# Tuning a nanobody against YlxQ

The target is YlxQ, a putative ribosomal protein from Erysipelotrichales, and the sequence used here may be just one domain of it. The site of interest combines strands, nearby helices and connecting loops, with a mix of hydrophobic and polar side chains.

Target sequence: MSNFLNTLGLASRARKIVTGETLINKIRSNEVHFVIIATDASDNTKKKLTDKCTSYNVDYIITSNIDELSKAVGKNNRVALGIQDAGFAKNLKEKIGG

Starting nanobody: QVQLQESGGGLVQAGGSLRLSCAASGYTFGIYYIGWYRQAPGKEREFVAAIRFTTRTEYADSVKGRFTISRDNAKNTVYLQMNSLKPEDTAVYYCAAGVVTSGPEWYWGQGTQVTVSS

Residues are numbered sequentially along each chain, with no antibody numbering scheme. Every structure here is computed, and every verdict on binding comes from a prediction rather than a measurement. Each candidate is built from and compared with the best design so far, called the parent. The starting nanobody cannot be placed on the target with confidence.

## 1. F53V+T54R

Problem: What happens when the binder's CDR2 trades an aromatic ring for valine and gains a positive charge next door?

Solution: F53V+T54R is predicted to be damaging. Neither design has a reliable binding mode, so contacts cannot explain the drop. The starting nanobody remains the parent.

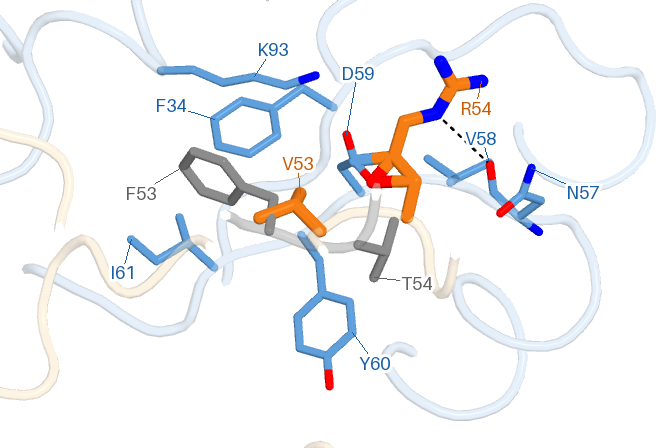
F53V+T54R near target Phe34, Asp59, Tyr60 and Ile61, with old side chains in gray, new ones in orange and target residues in blue. Each close-up shows one of several predicted models, with close polar atoms joined by dashes; a bond that most other predictions lack is treated as absent in the text.

## 2. R56Q

Problem: How does a neutral glutamine compare with arginine at position 56 of CDR2?

Solution: The substitution is predicted to be advantageous, and this candidate becomes the parent. A credible complex now appears, although binder Gln56 only grazes target Asp59 and Lys93. Removing a positive charge near that lysine may help, but such light contact does not establish a cause.

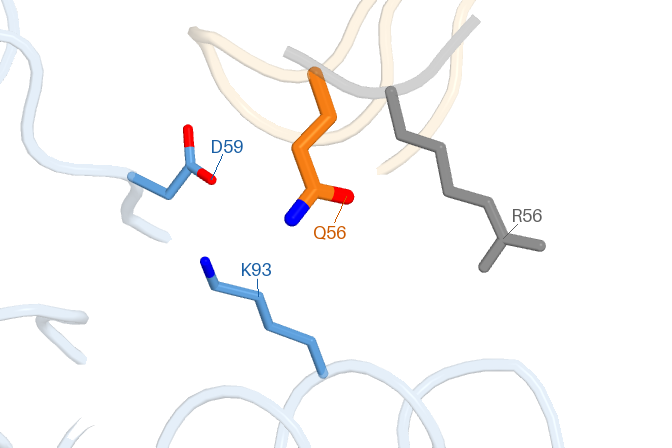
R56Q beside target Asp59 and Lys93.

## 3. G30S+Y32L

Problem: Can CDR1 take serine in place of glycine, together with leucine in place of tyrosine?

Solution: The pair is predicted to be strongly damaging. In the parent, binder Gly30 forms a backbone-to-backbone hydrogen bond with target Ile62, while binder Tyr32 rests against target Ile96 and Gly97. The candidate has no dependable pose. Serine might disturb the close backbone approach, or leucine might be a poor substitute for a flat ring.

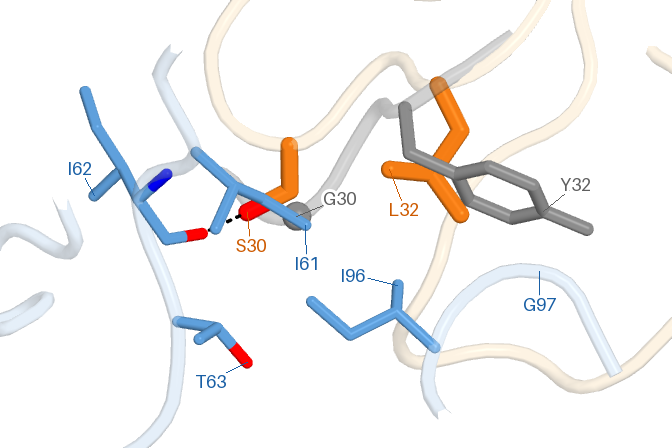
G30S+Y32L with target Ile62, Ile96 and Gly97.

## 4. F29E+Y32L

Problem: What if Y32L comes with a glutamate at position 29 of CDR1?

Solution: This combination is predicted to be severely damaging. The parent's Phe29 lies against target Lys46 and Ile62, and its Tyr32 against target Ile96 and Gly97. With both rings gone, the docking becomes uncertain. Glutamate could in principle pair with the lysine, but offers little nonpolar surface to the isoleucine. Y32L clouds the interpretation, since it could account for the loss by itself.

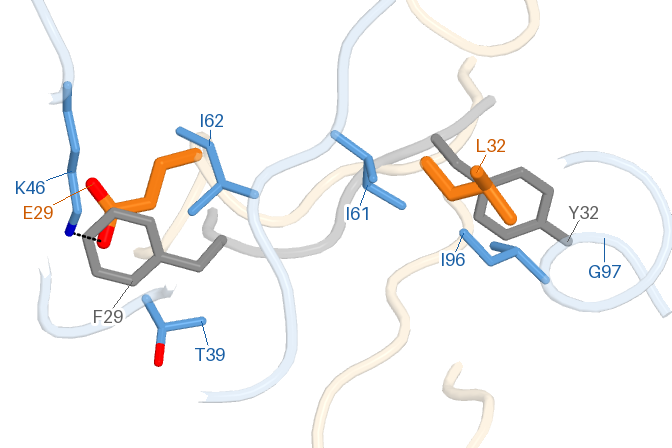
F29E+Y32L among target Lys46, Ile62, Ile96 and Gly97.

## 5. T54Q+V100A

Problem: How does the binder fare with a longer polar side chain in CDR2 and a smaller nonpolar one in CDR3?

Solution: T54Q+V100A is predicted to be advantageous and is carried forward. Binder Thr54 hydrogen-bonds to target Asp59 and packs against target Tyr60. Gln54 keeps the packing but bonds to Tyr60 instead. Binder Ala100 gives up valine's contact with target Ile96 while retaining a backbone hydrogen bond to target Thr63.

The surrounding loops adjust too. Binder Thr101 gains backbone hydrogen bonds to target Thr63 and Ser64, and binder Phe29 shifts from target Lys46 to Lys47. Binder Gly30 loses its bond to target Ile62, and binder Tyr32 leaves target Gly97. Glutamine's reach or the room freed by alanine could explain the gain.

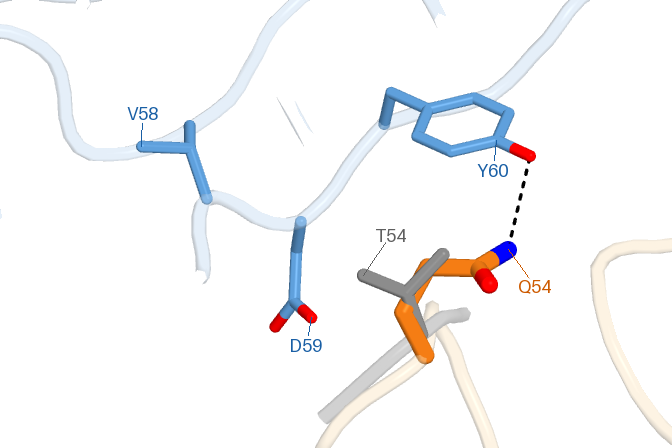
T54Q alongside target Val58, Asp59 and Tyr60.

## 6. A100L

Problem: Does a larger hydrophobic side chain at position 100 of CDR3 make a difference?

Solution: A100L is predicted to be tolerated, with essentially no change, so the parent keeps alanine. Binder Leu100 packs against target Ile61, Thr63 and Ile96. However, alanine's backbone hydrogen bond to Thr63 disappears, as do the bonds from binder Thr101 to target Thr63 and Ser64. The added packing and lost hydrogen bonds appear to cancel out.

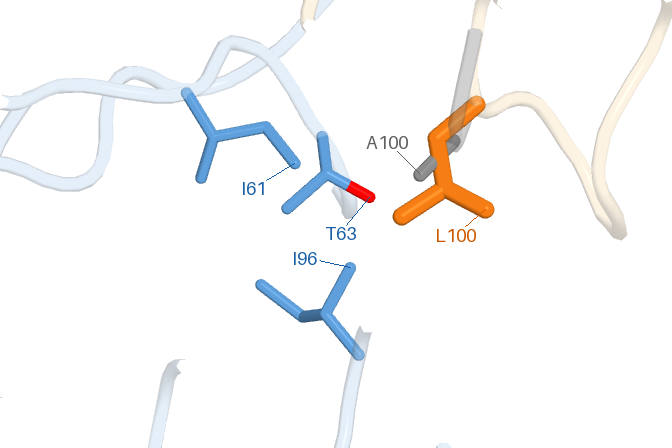
A100L with target Ile61, Thr63 and Ile96.

## 7. R52Y+T101D

Problem: What follows from replacing an arginine in CDR2 with tyrosine while adding an acid to CDR3?

Solution: Together, these substitutions are predicted to be highly damaging. Binder Arg52 only brushes target Asp59, Lys93 and Ile96, and Tyr52 finds no lasting partner. Binder Asp101 preserves threonine's backbone bonds to target Thr63 and Ser64 and adds packing on target Thr39. Binder Gln54 also reaches target Thr54, and binder Gln56 bonds to target Asp59.

These contacts do not explain so large a drop. One possibility is that swapping a positive charge for a negative one suits this surface poorly.

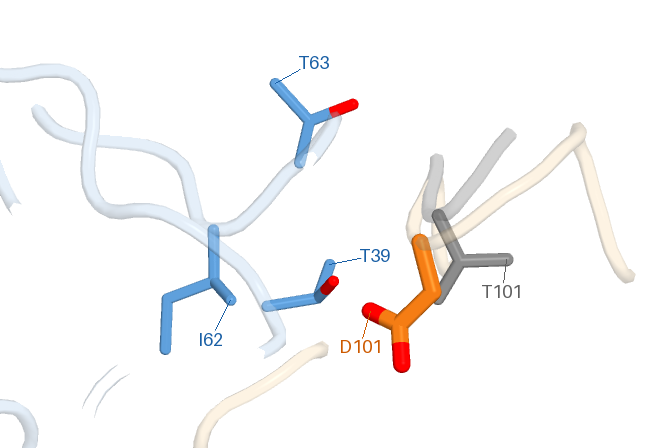
T101D near target Thr39, Ile62 and Thr63.

## 8. Y32L+P104G

Problem: How does Y32L behave alongside a proline-to-glycine substitution in CDR3?

Solution: The change is predicted to be strongly damaging. In the parent, binder Tyr32 covers target Ile61 and Ile96, and binder Pro104 touches target Gly97. No convincing complex forms for the candidate. Glycine may loosen CDR3, though the poor showing of every Y32L combination so far also casts suspicion on leucine.

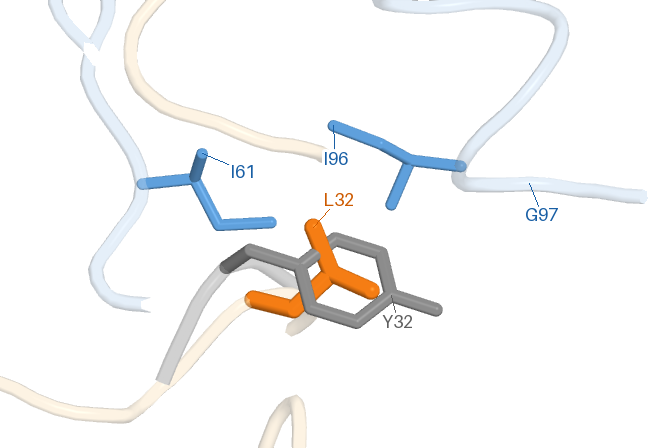
Y32L next to target Ile61, Ile96 and Gly97.

## 9. F53S+A100N

Problem: Can polar side chains stand in for nonpolar ones at position 53 of CDR2 and position 100 of CDR3?

Solution: F53S+A100N is predicted to be very damaging, and the model can no longer settle on a pose. The parent's Phe53 nestles among target Phe34, Asp59, Ile61, Lys93 and Ile96, while its Ala100 bonds through the backbone to target Thr63. Serine would probably leave the largely hydrophobic hollow around position 53 unfilled, although asparagine may share the blame.

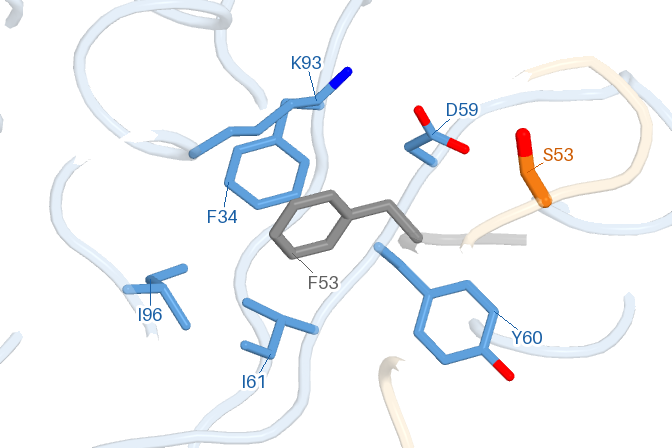
F53S overlaid on the parent's pose, with target Phe34, Ile61, Lys93 and Ile96.

## 10. Y27R+R52N

Problem: What is the effect of adding an arginine to CDR1 while removing one from CDR2?

Solution: The exchange is predicted to be severely damaging. In the parent, binder Tyr27 skims target Thr39, Lys46 and Ile62, and binder Arg52 skims target Asp59, Lys93 and Ile96. Such faint contacts hardly explain why the candidate loses its defined pose. Repulsion between binder Arg27 and target Lys46 is conceivable, as is a role for Arg52 that asparagine cannot fill.

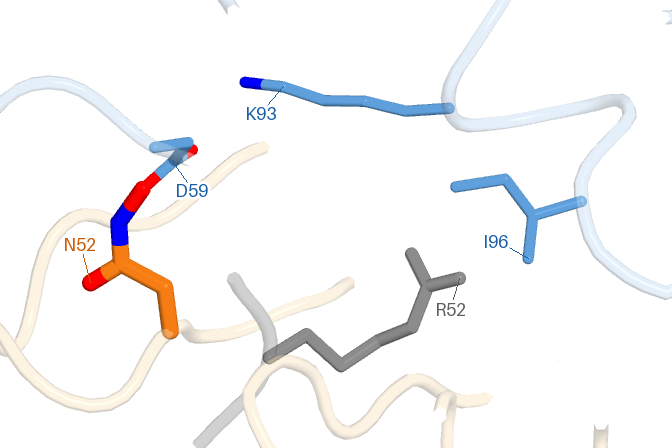
R52N near target Asp59, Lys93 and Ile96.

## 11. F53H+Q56Y

Problem: How does CDR2 respond to histidine at position 53 and tyrosine at position 56?

Solution: This candidate's substitutions are predicted to be highly damaging, leaving its placement unresolved. Histidine is smaller and more polar than binder Phe53, so it may be a poor match for target Phe34, Ile61 and Ile96. Tyrosine also adds bulk where binder Gln56 lightly meets target Asp59 and Lys93. The two effects cannot be separated.

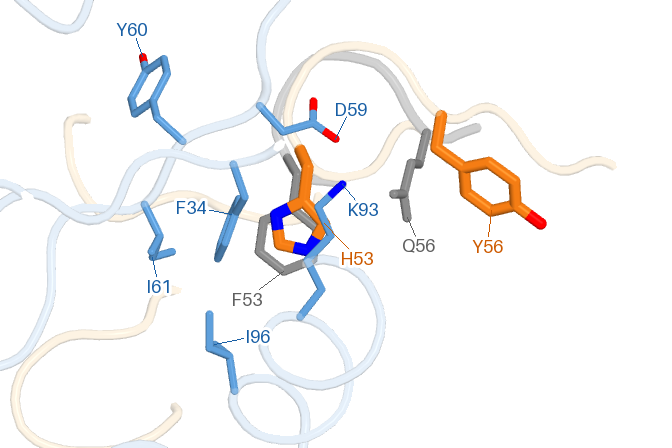
F53H+Q56Y with target Phe34, Asp59, Ile61, Lys93 and Ile96.

## 12. Y32H+T101F

Problem: What happens with a smaller ring at position 32 of CDR1 and a new ring at position 101 of CDR3?

Solution: Y32H+T101F is predicted to be strongly advantageous, making this candidate the new parent. Binder Phe101 abandons threonine's backbone bonds to target Thr63 and Ser64 and packs against target Met1, Phe4 and Ile96. Binder His32 sits on target Ile96 and Gly97, where tyrosine sat on Ile61 and Ile96.

Elsewhere, binder Gly30 recovers its backbone bond with target Ile62, and binder Phe29 trades target Lys47 for Thr39. Binder Ala100 releases target Thr63, and binder Pro104 leaves target Gly97. Burying the hydrophobic patch at the target's N-terminus is an appealing explanation for the gain, but histidine's contribution is not isolated.

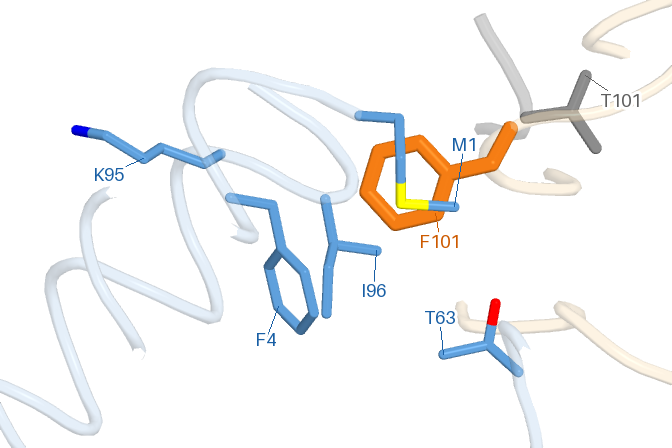
T101F near target Met1, Phe4 and Ile96, with the parent overlaid on the candidate's pose.

## 13. R52Y

Problem: What does tyrosine at position 52 of CDR2 do on its own?

Solution: R52Y is predicted to be severely damaging. In the current parent, binder Arg52 hydrogen-bonds to the backbone of target Lys93 and Gly97. With tyrosine, no reliable pose remains. Arginine's long side chain carries several hydrogen-bond donors, which probably reach these backbone carbonyls in a way that a rigid phenol cannot. Here the loss traces to a single substitution.

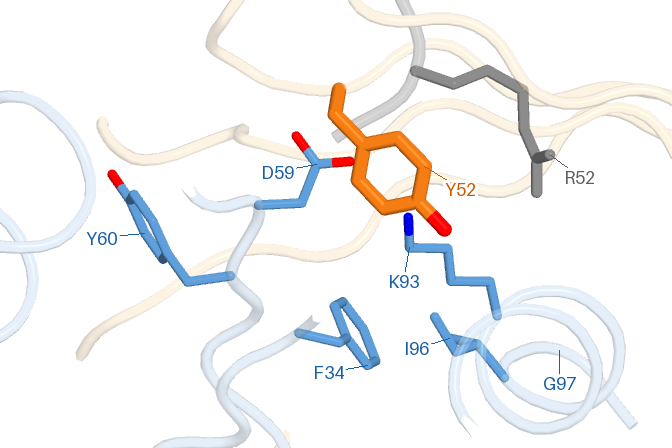
R52Y with target Lys93, Ile96 and Gly97.

## 14. Y27W+I31R

Problem: Is there room in CDR1 for a larger ring and a long, charged side chain?

Solution: The pair is predicted to be very damaging, and the docking turns ambiguous. Binder Tyr27 makes only glancing contact with target Thr39, and binder Ile31 has no consistent target partner, so direct contacts offer little explanation. The substitutions may alter the shape of the loop that presents binder Phe29, Gly30 and His32.

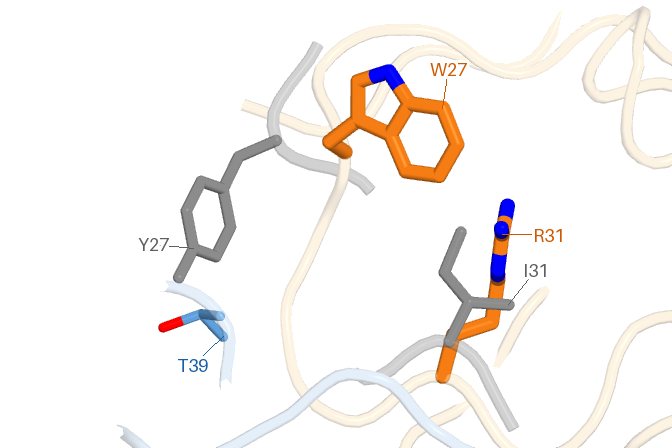
Y27W+I31R overlaid on the parent's pose, near target Thr39.

## 15. Y27S+F53P

Problem: How does the binder handle serine in CDR1 and proline in CDR2, each replacing an aromatic residue?

Solution: Y27S+F53P is predicted to be strongly damaging, with no trustworthy complex. Binder Tyr27 is only at the fringe, by target Thr39, whereas binder Phe53 fills the hollow around target Phe34, Ile61 and Ile96. Proline lacks that ring's reach and restricts the backbone, making it the likelier culprit, though neither substitution is tested alone.

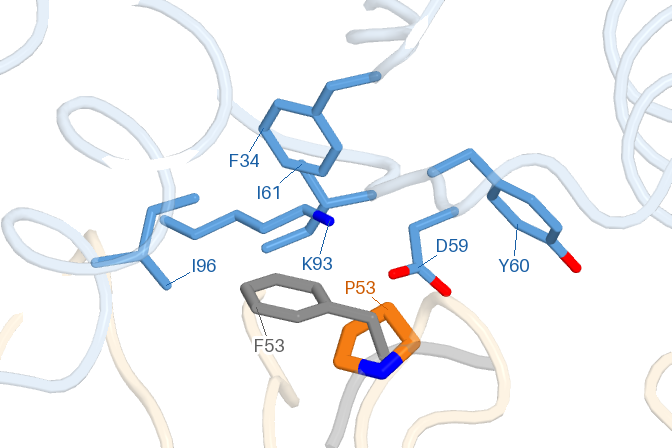
F53P overlaid on the parent's pose, with target Phe34, Asp59, Ile61 and Ile96.

## 16. R52L+T55H

Problem: Can CDR2 accommodate leucine at position 52 and histidine at position 55?

Solution: These substitutions are predicted to be highly damaging, and the binding mode is lost. Leucine's side chain cannot reproduce the hydrogen bonds from binder Arg52 to the backbone of target Lys93 and Gly97. Binder Thr55 packs against target Asn57 and Asp59 and bonds to Asp59 through both backbone and side chain, a compact arrangement that histidine may disrupt.

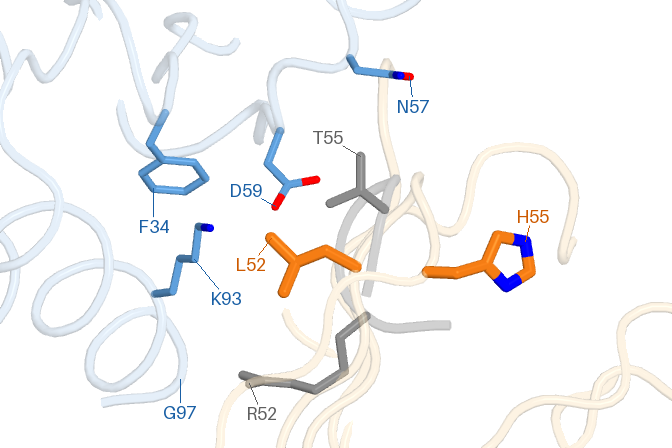
R52L+T55H among target Asn57, Asp59, Lys93 and Gly97.

## 17. F29W+R52Y

Problem: How does R52Y fare when CDR1 carries tryptophan at position 29?

Solution: The combination is predicted to be severely damaging, although a pose survives. Binder Trp29 keeps phenylalanine's contacts with target Lys46 and Ile62 but exchanges Thr39 for Lys47. Binder Tyr52 makes no stable contact, forfeiting arginine's bonds to target Lys93 and Gly97. Hydrogen bonds from binder Gly30 to target Ile62 and from binder Gln54 to the target Tyr60 backbone also vanish. Since R52Y alone has a large predicted cost, tryptophan's own effect is unclear.

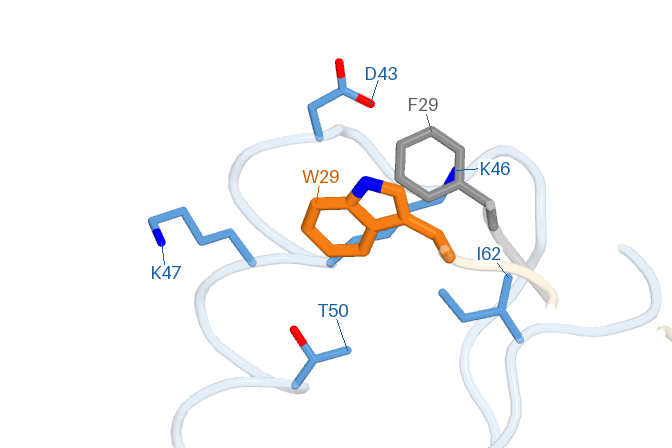
F29W near target Lys46, Lys47 and Ile62, with the parent overlaid on the candidate's pose.

## What the target wants

The best design is candidate 12, which carries Y32H+T54Q+R56Q+V100A+T101F. It is predicted to bind far better than the starting nanobody, with a confidently modelled interface.

Final nanobody: QVQLQESGGGLVQAGGSLRLSCAASGYTFGIHYIGWYRQAPGKEREFVAAIRFQTQTEYADSVKGRFTISRDNAKNTVYLQMNSLKPEDTAVYYCAAGVAFSGPEWYWGQGTQVTVSS

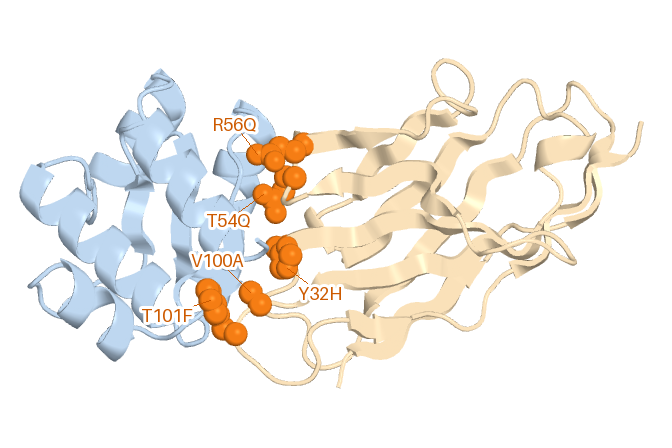
The final complex, with the target in pale blue, the binder in pale orange and side chains that differ from the start as orange spheres.

The predictions favor aromatic side chains on the target's hydrophobic patches. Binder Phe53 fills the hollow formed by target Phe34, Ile61 and Ile96, while binder Phe101 covers target Met1, Phe4 and Ile96. Binder Phe29 lies against target Thr39, Lys46 and Ile62, and binder His32 offers a compact ring to target Ile96 and Gly97.

Around this packing, they favor well-placed hydrogen bonds. The clearest case is binder Arg52, which reaches the backbone of target Lys93 and Gly97. Binder Gln54 and Thr55 engage target Asp59 and Tyr60, binder Gly30 pairs with the backbone of target Ile62, and framework Asn73 bonds to target Thr54. At the margins, glutamine is preferred over arginine at binder position 56, while alanine and leucine perform alike at position 100 in the one background where they are compared.

Above all, the predictions argue against replacing binder Arg52. They also discourage smaller or more polar residues at binder position 53, leucine at 32 and changes at 27, although those warnings all come from paired substitutions.